Side-chain changes in a nanobody designed against gacQ

An arginine on a surface loop is the most distinctive residue of the site considered here. The target is the Rho GTPase-activating protein gacQ from Dictyostelium discoideum, and the binder is a nanobody. Every structure described below is modelled, and every gain, loss or neutral effect is a computed estimate rather than a measurement.

Target sequence: GSLPFLFEEELPTILVQTIDYLQLFGLQTPGIFRENGSLASIQSYRSLYDNDKPVNFPPHEAHVVASLLKAYLRELKVPLCTFEHYDMFIACESIADEKVKVELLKKVIAHLPPFNRKVMKYIFSFLQKVVENSNVNKMTPDALSIVFLPTILRPQANTDLEILQFTVEDSKSTKTLMSSILLNYDEIF

Starting nanobody: EVQLVESGGGLVQPGGSLRLSCAASGFNIEDSYAIHWVRRAPGKGEELVARIYPYSGYTYYADSVKGRFTISADISKNTAYLQMNSLRVEDTAVYYCARGYDEIYGDSVGSFFDYWGQGTLVTVSS

Structure prediction before any mutation:
Amino acid sequence: GSLPFLFEEELPTILVQTIDYLQLFGLQTPGIFRENGSLASIQSYRSLYDNDKPVNFPPHEAHVVASLLKAYLRELKVPLCTFEHYDMFIACESIADEKVKVELLKKVIAHLPPFNRKVMKYIFSFLQKVVENSNVNKMTPDALSIVFLPTILRPQANTDLEILQFTVEDSKSTKTLMSSILLNYDEIF
Amino acid sequence: EVQLVESGGGLVQPGGSLRLSCAASGFNIEDSYAIHWVRRAPGKGEELVARIYPYSGYTYYADSVKGRFTISADISKNTAYLQMNSLRVEDTAVYYCARGYDEIYGDSVGSFFDYWGQGTLVTVSS
Repeated sequence: GSLPFLFEEELPTILVQTIDYLQLFGLQTPGIFRENGSLASIQSYRSLYDNDKPVNFPPHEAHVVASLLKAYLRELKVPLCTFEHYDMFIACESIADEKVKVELLKKVIAHLPPFNRKVMKYIFSFLQKVVENSNVNKMTPDALSIVFLPTILRPQANTDLEILQFTVEDSKSTKTLMSSILLNYDEIF
Repeated sequence: EVQLVESGGGLVQPGGSLRLSCAASGFNIEDSYAIHWVRRAPGKGEELVARIYPYSGYTYYADSVKGRFTISADISKNTAYLQMNSLRVEDTAVYYCARGYDEIYGDSVGSFFDYWGQGTLVTVSS
């Protein structure tokens, strides 16, 4: 399949359309971002986006749309958090003082390419709403750390299996990163 | 500490039935994780048999067990179950309960497991 790229001046259409849909139809969906939608449906929508065809998501497709958003982010040639900043993000987890951890996270995020930071701000603003509805959707910051963080933060690797193996190992050591960013969103962004 | 404890294995004749249980502790199975049954037959690798997301009830079954096995969950007991009907000799295996997650990679789904039970032996023979 094609390798999607970030546009420098405006948010990618797929990002905006998927997040808009999920804000309307996904916030109350149990297991959103944890459950995969139909693979056939996901691949069909990917093909439409790859060929610049119009995409309209019918109601009741929240798992498909969430899976599509994750696939988009995971398949970026350079992850949203970049390879260069990977070790710094991982190092933030070992900082015991939350105030110091948040200060470092703010600095690391500020050093991302400006467009990457803009996209992160947009995504995390939406993820706050997901967490706010966790009593229904069951997606706490910890649950998101397991399933969402690997789509934006990964080490440089040669295969998808290596990427997943690294993210499983690192997710055990990055349990609080999502929480720290989400709870301190206004300070960080 | 996360733990998964399987029970319900044993010896059964072909055509018989067994119900396996997977009691979870250290997390709530309603919390967005998938619970899997994986089996290892003598001399063979691991086979994903079934998966359930307890909070939604969505399930998956390997082709080899479709129509014969049913995975379910009781959130109030924090326990997942595998009802195995119409058992065959080739179903003989150690059955493991595993917690984990699935991701889509291109045209396929990869499953990764962070916690495993100790397994329960199912023997199907005359």

Residues are numbered sequentially along each chain, not by an antibody scheme. All changes are in the nanobody, and each design is built on and compared with the reference, the best sequence up to that point.

Design 1 makes Y101D in CDR3. The starting nanobody cannot be placed reliably on the target, so the tyrosine has no assignable partners. The change is predicted to be neutral and is not kept. The placement stays uncertain, leaving no contacts to interpret.

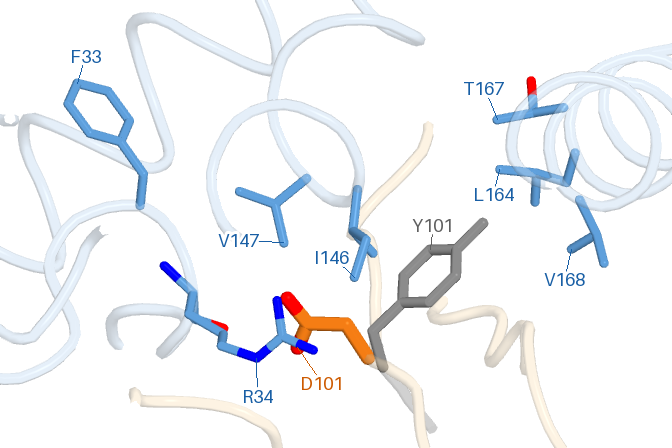
Y101D is shown with the old side chain in gray, the new one in orange and target residues, including R34, I146 and V147, in blue. Here and below, any dashes link polar atoms that lie close in one sampled model; the description keeps to bonds found in a majority of the models.

Design 2 applies Y58S+Y60R to two CDR2 tyrosines, likewise without defined partners. It comes out far ahead in the prediction and becomes the reference. The nanobody now has a definite position, with S58 hydrogen bonding to target E35 and R60 making no lasting contact. A smaller residue at 58 may let CDR2 approach E35, although the two changes are not separated.

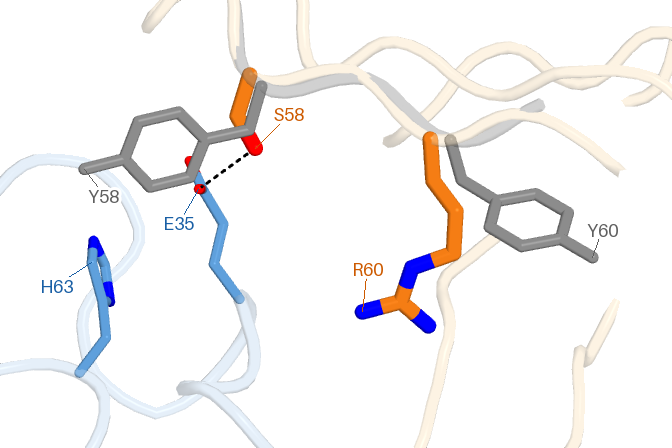
Y58S+Y60R is shown with target E35 and H63.

Design 3 combines E30Y+S56K+Y101Q+I104K. In the reference, E30 grazes target K138, S56 hydrogen bonds to target E35, and Y101 lies against target R34, I146 and V147. I104 rests on target N36 and L39, and its backbone bonds to target R74. The set is predicted to be strongly deleterious and is dropped. The model no longer settles on a binding mode, plausibly because nonpolar packing and a short hydrogen bond are disturbed together, but no single change can be blamed.

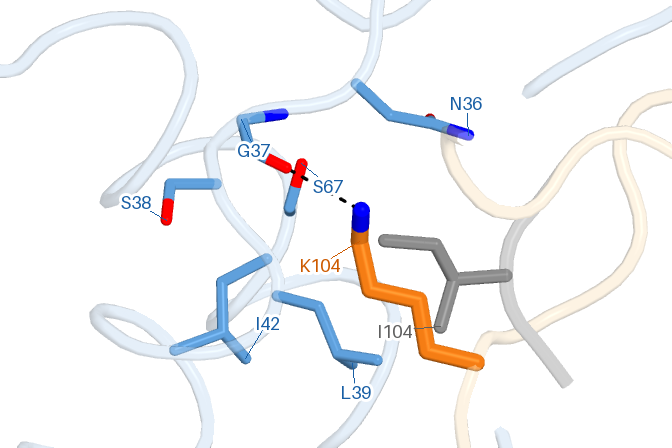
I104K is shown with target N36, L39, I42 and their neighbors.

Design 4 makes R60Y+V109T+G110Y+F112E. Of the old residues, only F112 engages the target consistently, at L164 and V168. The combination is predicted to strengthen binding and is carried forward. Y110 now leans on target L164, E112 only skims L164 and V168, and Y60 and T109 have no regular partners. The new ring may compensate for the lost one, and arginine at 60 appears dispensable.

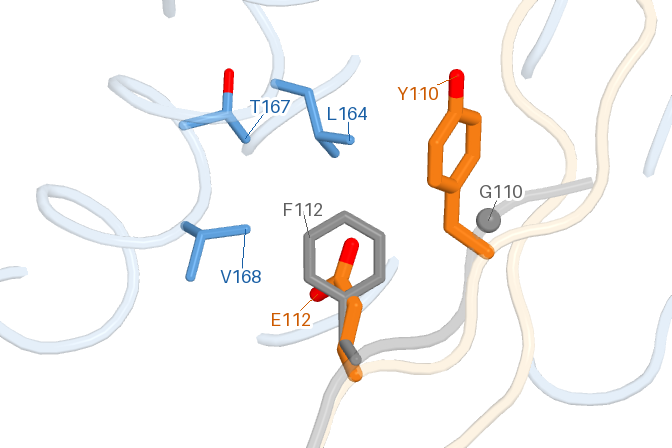
G110Y+F112E is shown with target L164, T167 and V168.

Design 5 introduces S108R+E112L+Y115H in CDR3, where S108 and Y115 have no stable contacts and E112 brushes target L164 and V168. The predicted effect is neutral, so the reference stands. L112 sits more fully on that nonpolar pair, R108 just reaches target L39, and hydrogen bonds appear to target R34, E35 and R46, while S32 stops packing against target K138. These apparent gains bring no net advantage.

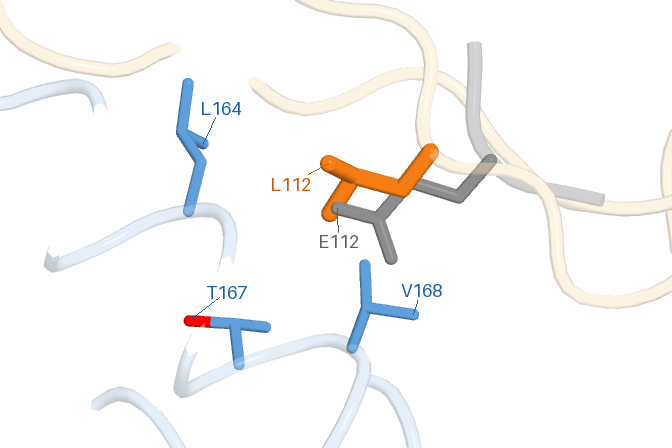
E112L is shown with target L164, T167 and V168.

Design 6, S111T+E112L+Y115H, repeats two of those changes and alters S111, which also lacks a regular partner. It comes out slightly behind in the prediction and is set aside. L112 covers target L164, T167 and V168, and Y105 gains a hydrogen bond to target D160, but Y101 leaves target R34. A branched residue at 111 may shift the loop unfavorably.

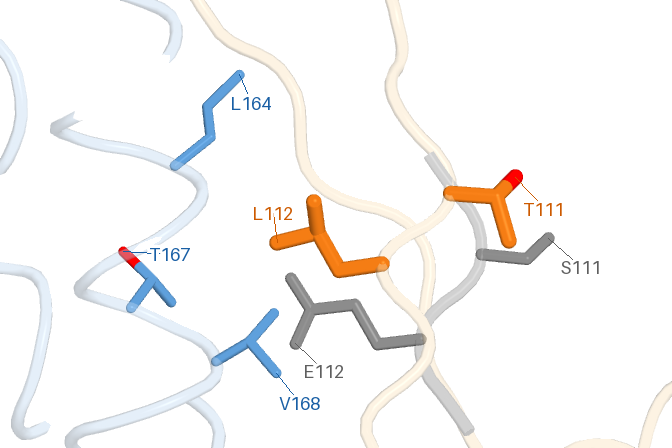
S111T+E112L is shown with target L164, T167 and V168.

Design 7 makes I29F+E112I. I29 in CDR1 has no persistent target contact, and E112 lies at the edge of target L164 and V168. The pair is predicted to be neutral and is not retained. I112 meets target L164 and S32 settles against target R34, suggesting that restoring nonpolar contact at 112 is worth little in this setting.

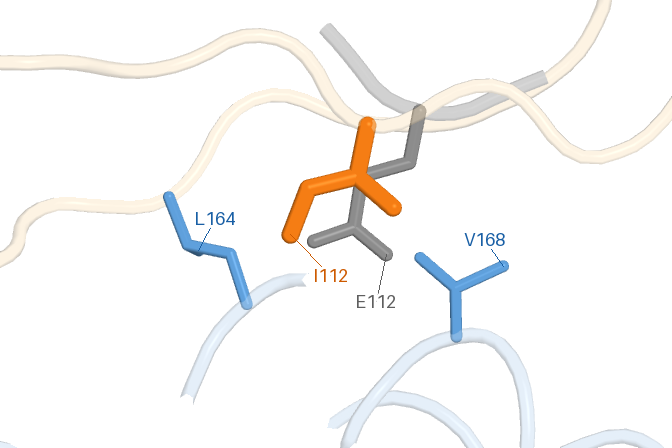
E112I is shown with target L164 and V168.

Design 8 is S32E+E112L+Y115H, with 112 and 115 starting as before. S32 in CDR1 bonds through its backbone to target R34, and it both touches target K138 and bonds to that residue's backbone. The design probably falls behind in the prediction and is not kept. E32 retains the R34 bond but trades K138 for target A143 and I146, Y101 loses R34, and L112 packs against target L164 and V168. Glutamate may be too long here, despite the positive charges nearby.

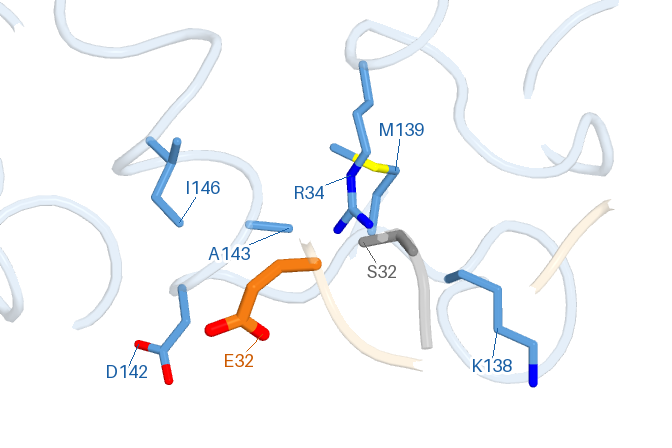
S32E is shown with target residues including R34, K138, A143 and I146.

Design 9 makes only E112L+Y115H, replacing the glutamate beside target L164 and V168 and the uninvolved tyrosine. It is predicted to be slightly beneficial and becomes the reference. L112 touches the same pair only lightly and H115 has no partner, so the contacts do not explain the gain, though removing a charge from a nonpolar surface could help. By comparison, S108R, S111T and S32E each seem to carry some cost.

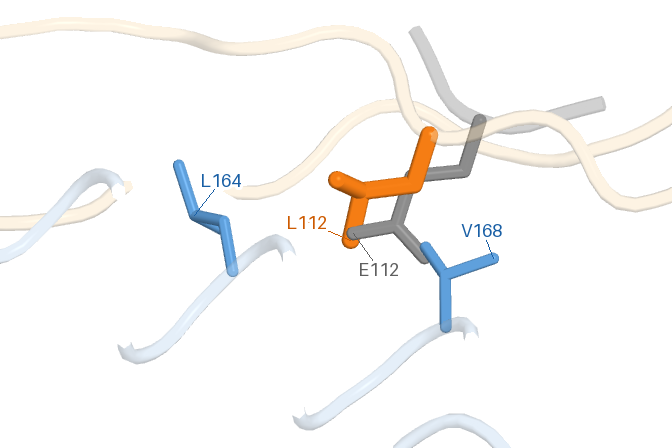
E112L is shown with target L164 and V168.

Design 10 makes S32Y, at the serine that contacts target R34 and K138. It is predicted to weaken binding and is discarded. The ring lies against target R34, A143 and I146, but the backbone bond to R34 disappears. Nanobody Y33 also loses R34 and I146, and E30 loses a salt bridge to target K138. As with glutamate, a large side chain seems to displace its neighbors.

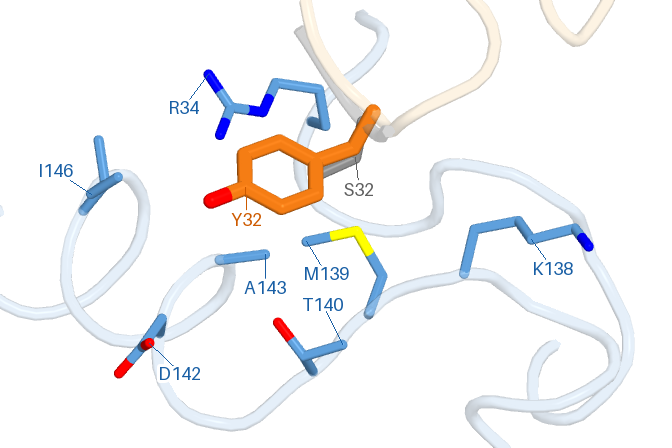
S32Y is shown with target residues including R34, K138, A143 and I146.

Design 11 combines I29F+D31S+S32T+L112I. I29 and D31 have no steady partners, S32 contacts target R34 and K138, and L112 skims target L164 and V168. It comes out slightly ahead in the prediction, and all four changes are kept. T32 preserves the backbone bond to R34, adds a side-chain bond to it and nestles among target R34, K138 and M139. I112 rests on L164, F29 and S31 stay unengaged, and the salt bridge from E30 to K138 is lost. Threonine appears small enough to fit, but its own contribution is unresolved.

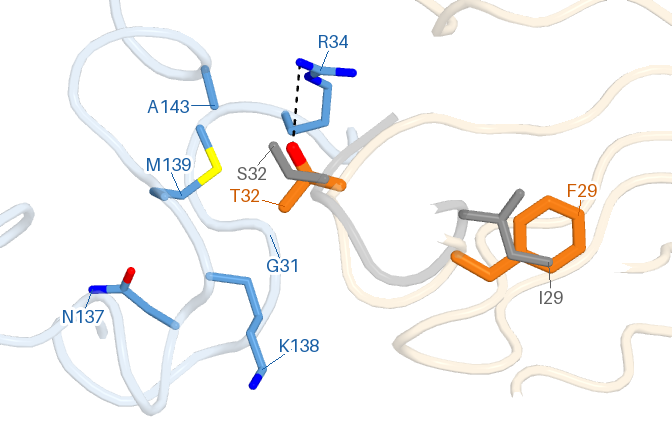
I29F+S32T is shown with target residues including R34, K138 and M139.

Design 12 reverses two of these with T32S+I112L, where T32 contacts target R34, K138 and M139, and I112 target L164. It comes out level in the prediction, leaving the reference unchanged. S32 gives up M139 but keeps the hydrogen bonding to R34, and L112 still meets L164. Each position seems to accept either of its similar residues.

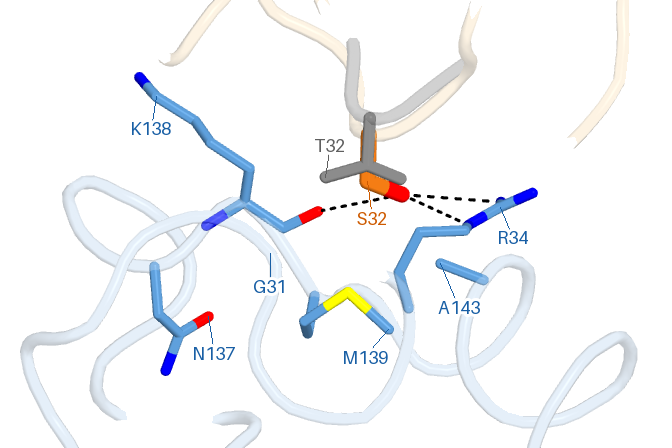
T32S is shown with target residues including R34, K138 and M139.

Design 13 makes Y105W in CDR3. The tyrosine lies against target R74, I163 and L164 and hydrogen bonds to target T167. The change is predicted to be neutral and is not adopted. Tryptophan spans target R74, D160, I163 and T167 without that bond, so its broader surface may just offset the missing hydroxyl.

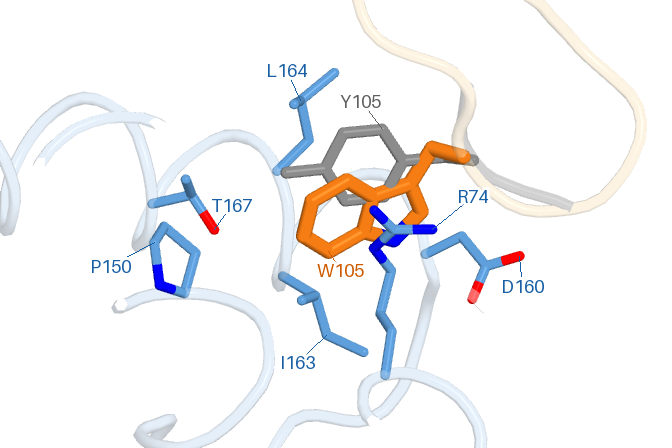
Y105W is shown with target residues including R74, D160, I163 and T167.

Design 14 makes S56N, at a CDR2 serine that hydrogen bonds to target E35. It is predicted to weaken binding greatly and is rejected. Asparagine still bonds to E35, but T32 loses its backbone bond and packing with target R34, and Y53 also parts from R34. New contacts form with target P30, G31 and I146. The longer side chain may keep its bond only by pushing the nearby loops out of position.

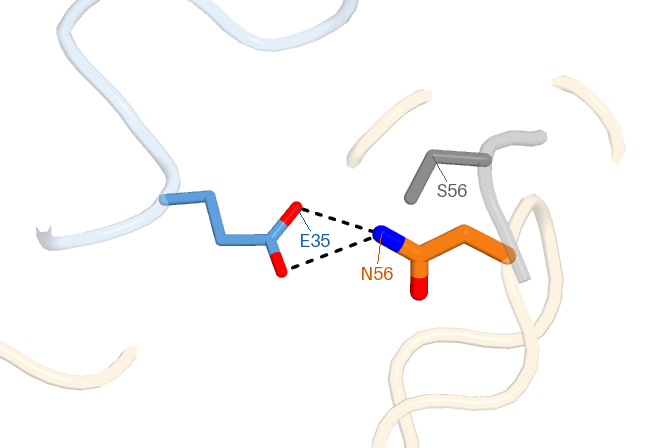
S56N is shown with target E35.

Design 15 reverses a CDR1 charge with E30K, where glutamate only grazes target K138. It is predicted to be slightly beneficial and is carried forward. Lysine is equally peripheral, while Y55 gains contact with K138 and a bond to the backbone of target V136, and T32 loses its backbone bond to target R34. Pairing of charges cannot explain a gain beside another lysine, so a small rearrangement is more likely.

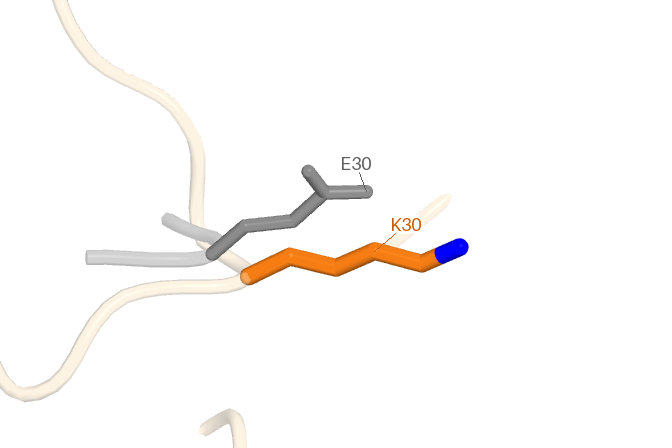
E30K is shown with no target residue near enough to be drawn.

Design 16, Y33E+Y110M, replaces rings that rest on target R34 and L164, respectively. It is predicted to be deleterious and is dropped. E33 forms a salt bridge with R34, T32 exchanges its side-chain bond to R34 for a backbone one, and M110 finds no lasting partner. The salt bridge apparently does not repay the lost aromatic packing, though either change could be responsible.

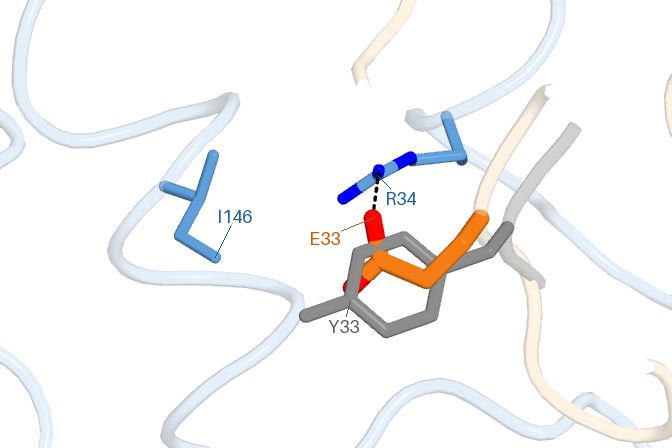
Y33E is shown with target R34 and I146.

Design 17 makes Y105W in the reference that now carries K30, where the tyrosine contacts target R74, I163 and L164. The prediction is again neutral, and the reference stays. Tryptophan keeps those partners and adds target P150, while Y110 reaches target L161. Extra nonpolar contact here seems to bring little by itself.

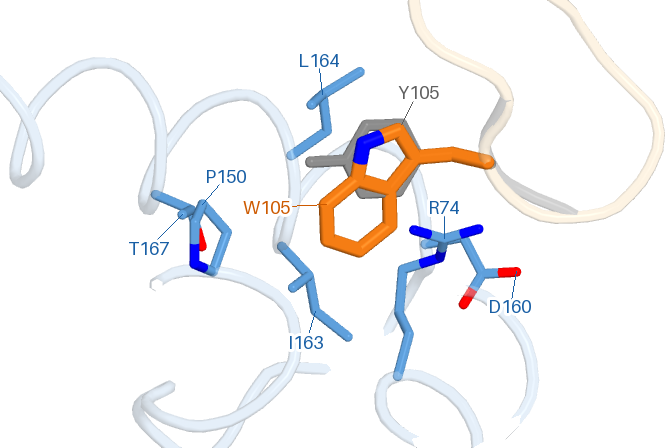
Y105W is shown with target residues including R74, P150, I163 and L164.

Design 18 makes T32S+Y105W. T32 touches target G31, R34, K138 and M139 and hydrogen bonds to R34, while Y105 lies on target R74, I163 and L164. The pair comes out slightly ahead in the prediction and becomes the reference. S32 bonds to both R34 and the backbone of K138, and W105 extends the ring's contacts to target T167. Comparison with design 17 suggests that serine tips the balance, perhaps through the K138 bond, which it lacks in the neutral design 12.

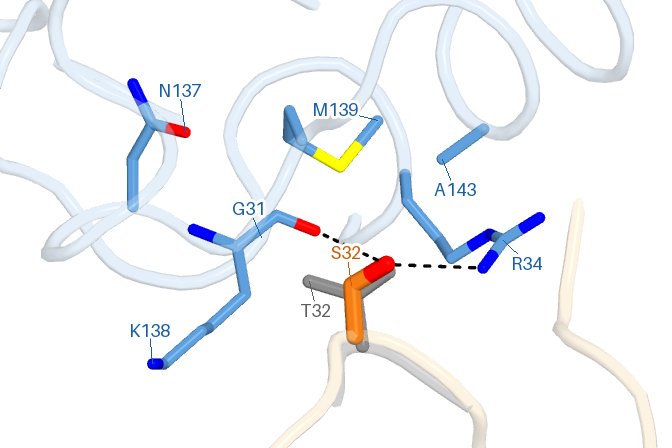
T32S is shown with target residues including G31, R34, K138 and M139.

Design 18 is the best overall and comes out far ahead of the starting nanobody in the prediction, with a confidently modelled interface. It carries I29F+E30K+D31S+Y58S+Y105W+V109T+G110Y+F112I+Y115H.

Final nanobody: EVQLVESGGGLVQPGGSLRLSCAASGFNFKSSYAIHWVRRAPGKGEELVARIYPYSGSTYYADSVKGRFTISADISKNTAYLQMNSLRVEDTAVYYCARGYDEIWGDSTYSIFDHWGQGTLVTVSS

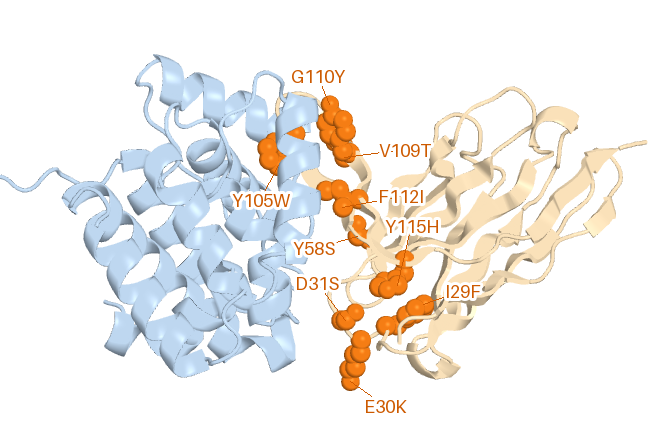
The whole final complex is shown with the target in pale blue, the nanobody in pale orange and side chains that differ from the start as orange spheres.

The predictions favor a binder that meets target R34, E35 and K138 with small hydroxyl side chains flanked by aromatic rings. That means serine or threonine at 32 and serine at 56, with Y33 and Y101 against R34, Y53 against E35 and Y55 against K138. Serine at 58 accompanies the largest gain, although its bond to E35 comes and goes.

In CDR3, the predictions favor tyrosine or tryptophan at 105, tyrosine at 110 and leucine or isoleucine at 112, covering the nonpolar target helix around I163, L164 and V168. The final model also places I104 on target N36 and L39, pairs E103 with target K70 and R74, and bonds D107 to target Q43, although none of these is tested alone.

The predictions disfavor large residues at 32 and even the modest enlargement to asparagine at 56. Less specifically, they disfavor combinations that replace the packing residues at 33, 101 or 104 with polar or charged ones. A new contact is generally not worth disturbing the close fit around target R34.